Scientist: A helical arginine, met by several antibody loops, marks this site on a 3-keto-disaccharide hydrolase domain-containing protein.

The target is: MLRYVMLTLSGIIGFAHICAAQELQAVNRTVSGDAVIHLNEAPGAGIAWIKNKQFANGTIEFDVKGKNVLQQSFVGIAFHGVNDSTYDAIYFRPFNFQVPEAGRRSHAVQYISLPANDWPFLREQYPGKYEHEVNPSTDPNKWFHVKIVVTDTEATAYLNGDRCLTVTLLSKQKNGMIGYWVGNNSGGDWKNLTIN

The starting antibody Fv is: VH: QVQLQQSGPRLVRPSQTLSLTCAISGDSVSTIYAAWNWIRQSPSRGLEWLGYTFYTDKWENDYAVSVKSRITVNPDTSRNQFTLQLNSVTPEDTALYYCARTLTTQGAFYWGQGTLVTVSS VL: QSALTQPASVSGSPGQSITISCTGTSSDIGGTNMVSWYQQHPDKAPKVLLYQVSKRPSGVSSRFSGSKSGNTASLTISGLQAEDQADYHCSSLAKGRGWVFGGGTKLTVL

Colleague: All structures and outcomes here are computed, not measured, with each effect drawn from comparing predicted interfaces. Numbering is sequential along each chain. Binder residues carry VH or VL; the rest are the target's.

Scientist: VH T31Y changes a CDR-H1 residue with no stable target contact. Which way does predicted affinity shift?

Colleague: Downward. No reliable binding pose emerges, and the original contacts don't explain why.

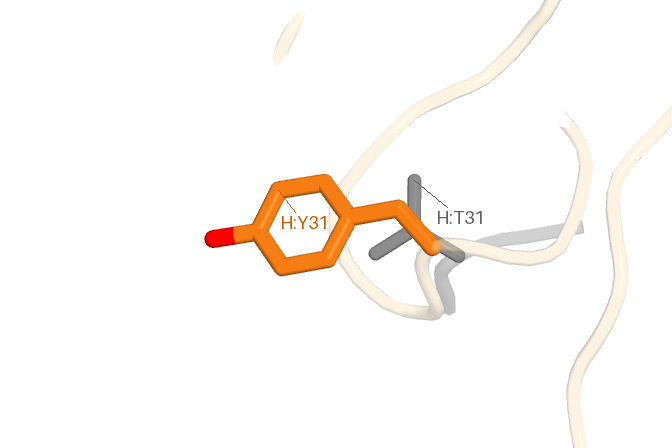
VH T31Y is shown with the old side chain gray and the new orange; target residues, blue in other close-ups, are too distant to appear. Each close-up shows one of several predicted models, with close polar atoms joined by dashes; the discussion ignores those that don't recur across predictions.

Scientist: VH F54, in CDR-H2, lies against E101, G103 and R104. Is VH F54M predicted to bind more strongly?

Colleague: No, more weakly, and its placement is uncertain. Flexible methionine probably cannot replace a flat ring against the start of this helix.

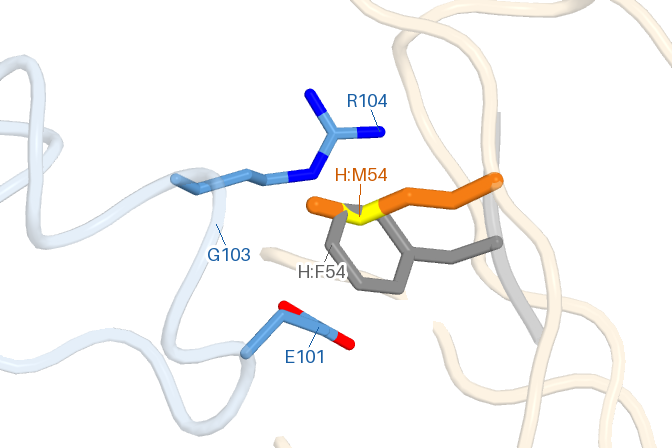
VH F54M is shown with target E101, G103 and R104.

Scientist: VH D57L replaces the CDR-H2 aspartate that forms a salt bridge with R123. Is binding lost?

Colleague: No, it's predicted to hold. Leucine rests against W119, and VH T104 gains contact with L70, perhaps offsetting the missing charge pair. The start remains the best design so far.

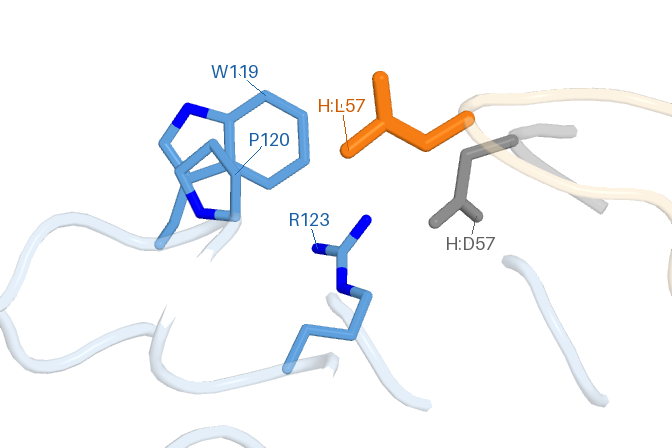
VH D57L is shown with target W119, P120 and R123.

Scientist: VH F54M/Y55V changes the ring against the helix and its neighbour, which grazes R104. Where does affinity go?

Colleague: It likely drops, with no dependable pose. VH F54M alone also fares worse, so valine's role is unclear.

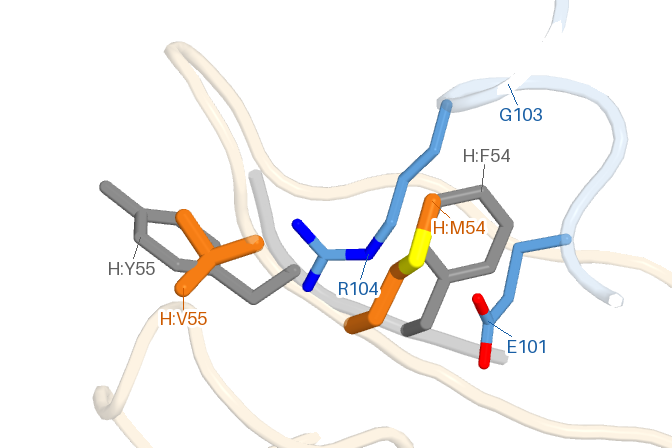
VH F54M/Y55V is shown with target E101, G103 and R104.

Scientist: Take VH Y52F/E60D/T102V. The tyrosine contacts E101 and hydrogen-bonds to A102's backbone, the glutamate brushes G103 and H107, and the CDR-H3 threonine skims P100 and E101. Is stronger binding predicted?

Colleague: No, weaker, and the pose is unresolved. Losing the tyrosine hydroxyl may matter, but no substitution is isolated.

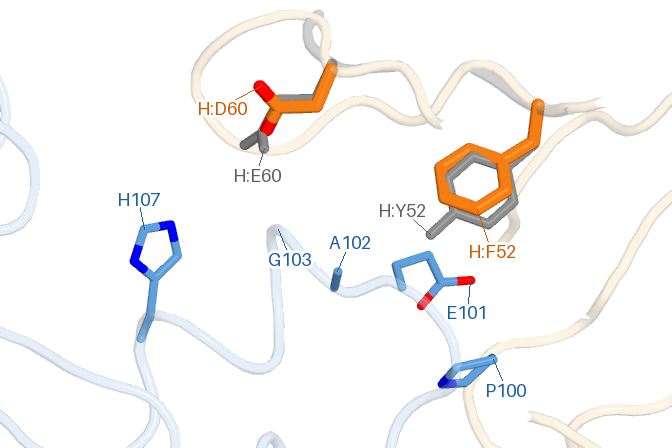
VH Y52F/E60D is overlaid on the earlier pose beside target P100, E101, A102, G103 and H107.

Scientist: VH I32 touches L70, and its backbone hydrogen-bonds to R104, which VH F54 also contacts. Is binding lost with VH I32V/F54N?

Colleague: Yes, predicted binding declines, without a trustworthy pose. Removing the aromatic ring is again a plausible cause, though the shorter valine could contribute.

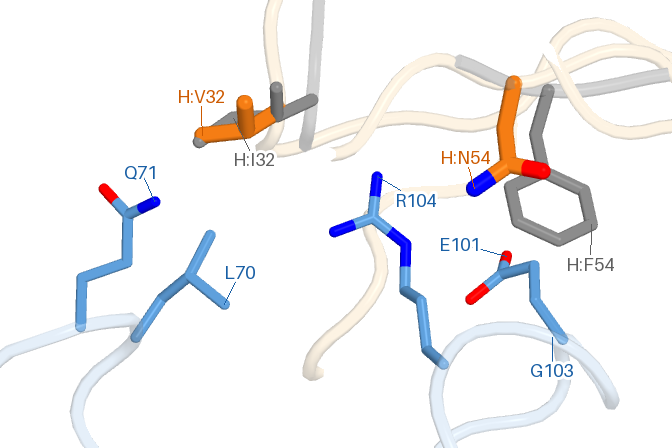
VH I32V/F54N is shown with target L70, Q71, E101, G103 and R104.

Scientist: VH A35N/F54Y alters two residues touching E101. Which direction does affinity take?

Colleague: Likely neither, so the start stays. Asparagine hydrogen-bonds to E101 and tyrosine to G103's backbone, while VH Y52 switches its bond from A102's backbone to P100's. Keeping a ring may preserve the fit.

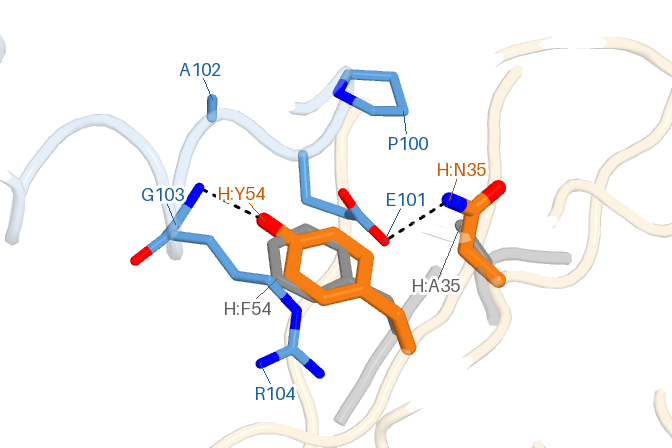
VH A35N/F54Y is shown with target P100 through R104.

Scientist: VL L93, in CDR-L3, sits against P100. Is VL L93N predicted to bind more strongly?

Colleague: Yes, it appears to, and becomes the best design so far. Asparagine still touches P100 and adds hydrogen bonds to its backbone and to R105, which plausibly helps in this setting.

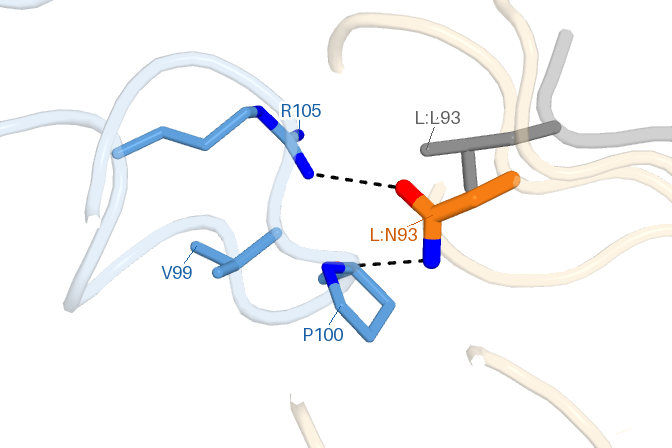
VL L93N is shown with target V99, P100 and R105.

Scientist: On that background, VH Y55F removes a hydroxyl from the residue grazing R104. Is binding lost?

Colleague: No, it's expected to persist. Phenylalanine makes the same marginal contact, suggesting the hydroxyl does little. The substitution isn't kept.

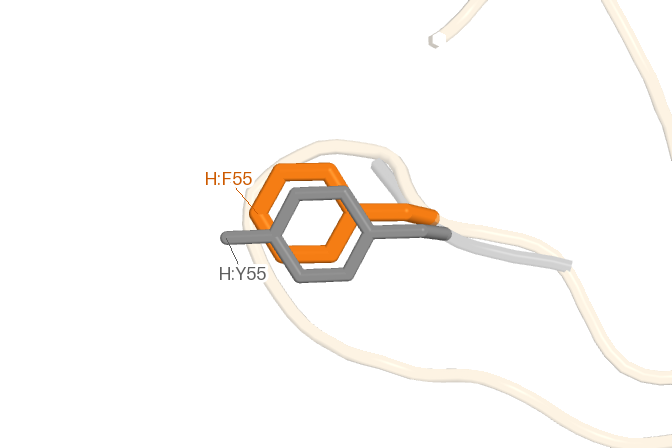
VH Y55F is shown with no target residue near enough to draw.

Scientist: Consider VH F54V/D57Y/L103V. The phenylalanine covers E101, G103 and R104, the aspartate meets W119 and pairs with R123, and the CDR-H3 leucine lacks a steady partner. How does affinity move?

Colleague: Sharply downward in the prediction, with no settled pose. The missing VH F54 ring is a suspect, but these effects can't be separated.

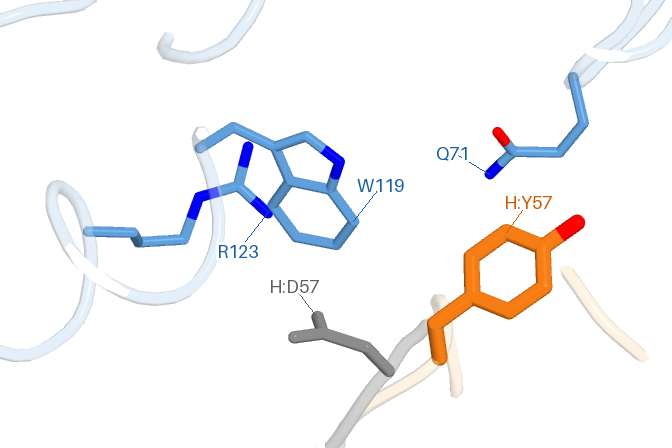
VH D57Y is overlaid on the earlier pose beside target Q71, W119 and R123.

Scientist: VH Y33H/A35Y changes CDR-H1 residues touching L70 and E101, respectively. Is tighter binding expected?

Colleague: No, it appears far weaker, and cannot be placed reliably. Tyrosine may be too bulky for alanine's space, though histidine could share the blame.

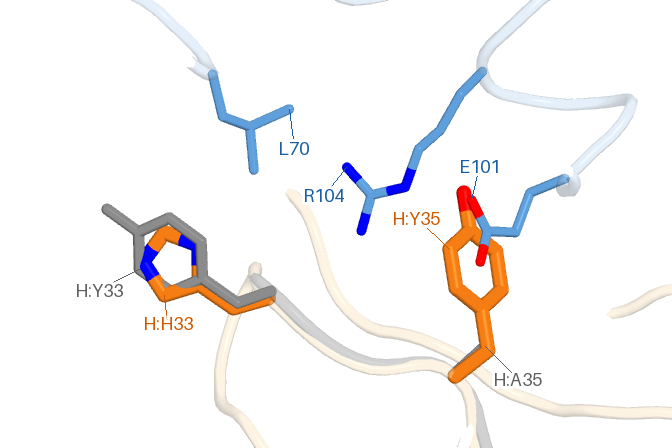
VH Y33H/A35Y is overlaid on the earlier pose beside target L70, E101 and R104.

Scientist: VL M34, in CDR-L1, now rests on V99 and P100. Is binding lost with VL M34H?

Colleague: No, a gain is predicted, and it carries forward. Histidine keeps the P100 contact and hydrogen-bonds to Q98's backbone, probably anchoring that loop. Elsewhere, VH E60 bonds to H107, while VH T56 and VH T104 lose their packing against R104.

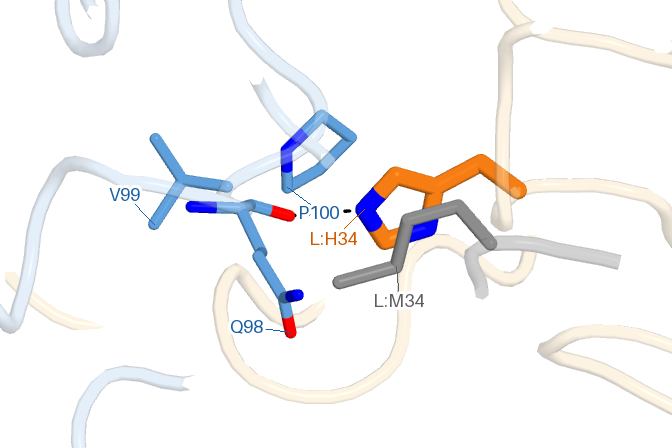
VL M34H is shown with target Q98, V99 and P100.

Scientist: VH E60D/VL N93L shortens that H107 partner and replaces the asparagine bonded to P100 and R105. Which way does affinity shift?

Colleague: Likely upward, giving the new best design so far. Those hydrogen bonds vanish: aspartate only brushes G103, and leucine lies against P100. VH T56 regains R104, but the contacts don't readily explain the gain, and neither substitution earns sole credit.

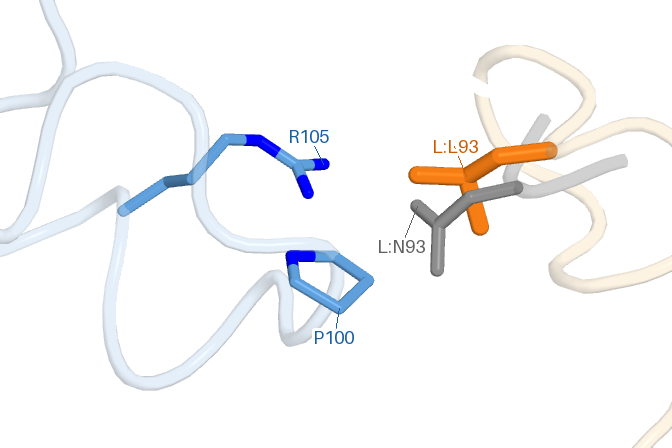
VL N93L is shown with target P100 and R105.

Scientist: VH A35N now comes alone, replacing the alanine against E101. Is it predicted to bind more strongly?

Colleague: No, much more weakly, despite a hydrogen bond to E101. The contacts don't account for this. Its earlier tolerance may depend on VH F54Y or other background differences.

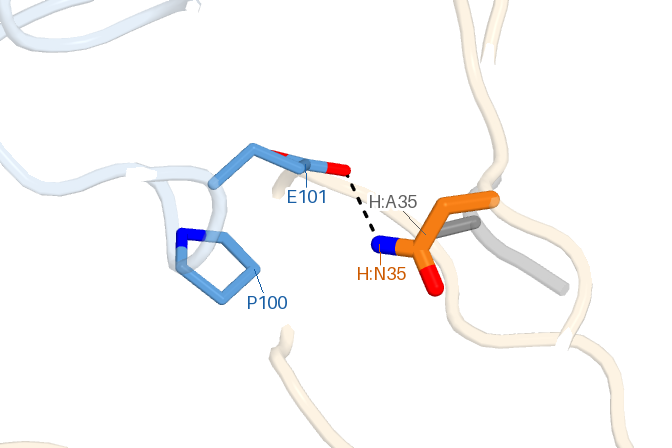
VH A35N is shown with target P100 and E101.

Scientist: VH D60R/VL H34F replaces the aspartate skimming G103 and the histidine holding Q98 and P100. Is binding lost?

Colleague: Yes, predicted binding falls steeply, leaving no credible pose. Phenylalanine cannot make histidine's hydrogen bond, and arginine may be repelled by this arginine-rich site; either could matter.

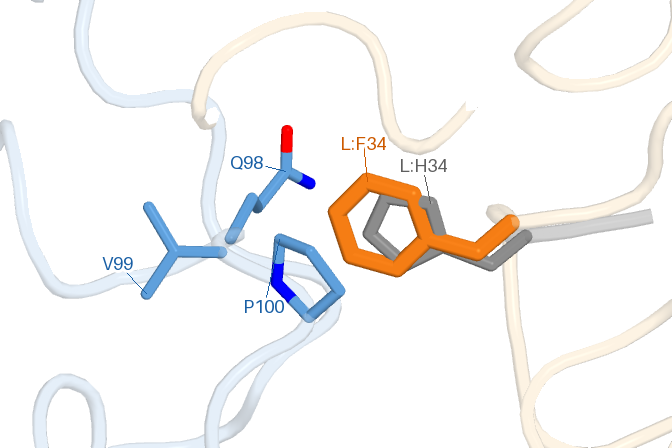
VL H34F is shown with target Q98, V99 and P100.

Scientist: In VH Y33K/D57Y/D60E, the old residues respectively touch L70, engage W119 and R123, and graze G103. Where does affinity go?

Colleague: It likely rises, and all three are kept. Lysine still touches L70, glutamate still grazes G103, and tyrosine lies against W119 and R123, while VH A34's backbone bond to R104 disappears. Aromatic packing may repay the lost salt bridge, but VH D57Y is never isolated and also appears in a much poorer design.

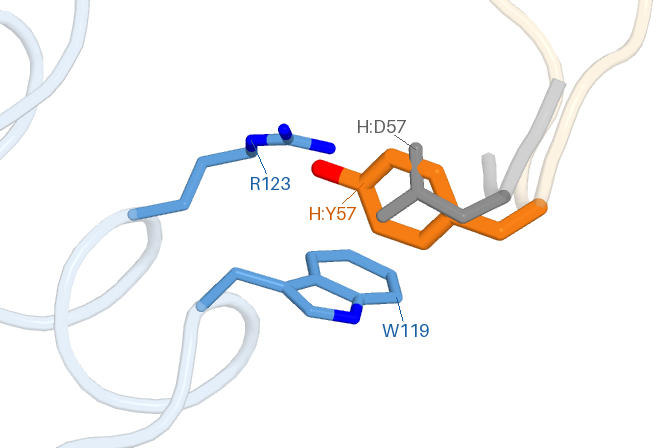
VH D57Y is shown with target W119 and R123.

Scientist: VH Y52R replaces a CDR-H2 ring lying against E101. Is stronger binding predicted?

Colleague: No, far weaker. Arginine touches E101 without forming a salt bridge, and VH T104 loses its hydrogen bond to E101. Backbone bonds gained with R104 apparently don't compensate.

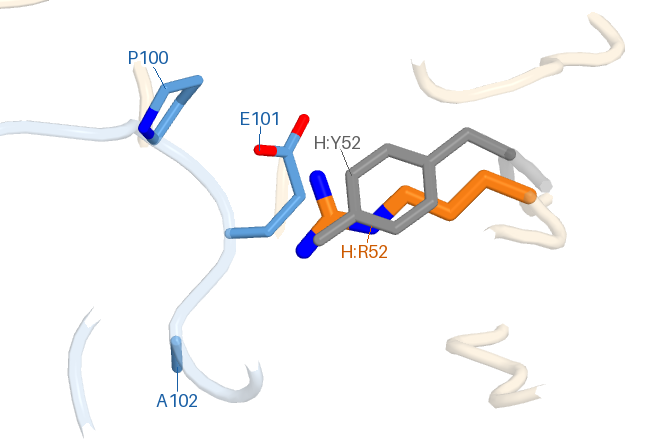
VH Y52R is shown with target P100, E101 and A102.

Scientist: Which design is best overall?

Colleague: The one differing from the start by VH Y33K/D57Y and VL M34H. Its predicted binding is far better, and its interface is confidently modelled.

Its sequence is: VH: QVQLQQSGPRLVRPSQTLSLTCAISGDSVSTIKAAWNWIRQSPSRGLEWLGYTFYTYKWENDYAVSVKSRITVNPDTSRNQFTLQLNSVTPEDTALYYCARTLTTQGAFYWGQGTLVTVSS VL: QSALTQPASVSGSPGQSITISCTGTSSDIGGTNHVSWYQQHPDKAPKVLLYQVSKRPSGVSSRFSGSKSGNTASLTISGLQAEDQADYHCSSLAKGRGWVFGGGTKLTVL

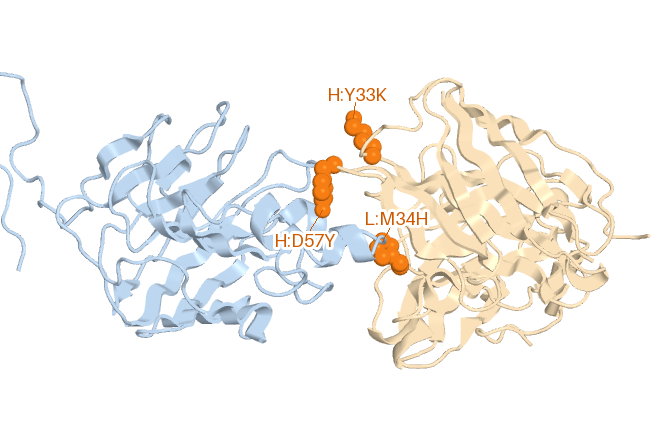
The final complex shows the target in pale blue, the binder in pale orange, and side chains differing from the start as orange spheres.

Scientist: What does this target want from a binder?

Colleague: The predictions favor close packing from Q98 to R104. Around E101, that means aromatic rings at VH 52 and VH 54, a small alanine at VH 35, and a hydrogen-bonding threonine at VH 104. Around P100, they favor VL L93 and VL W99, with VL H34 bonding to Q98's backbone. At the edges, VH I32 and VH K33 cover L70, while VH 57 accepts aspartate, leucine or, in the best combination, tyrosine near W119 and R123.

They argue against removing the VH 54 ring, putting arginine at VH 52 or tyrosine at VH 31, and enlarging VH 35. An extra hydrogen bond doesn't guarantee better predicted binding, so each substitution needs judging alongside its neighbours.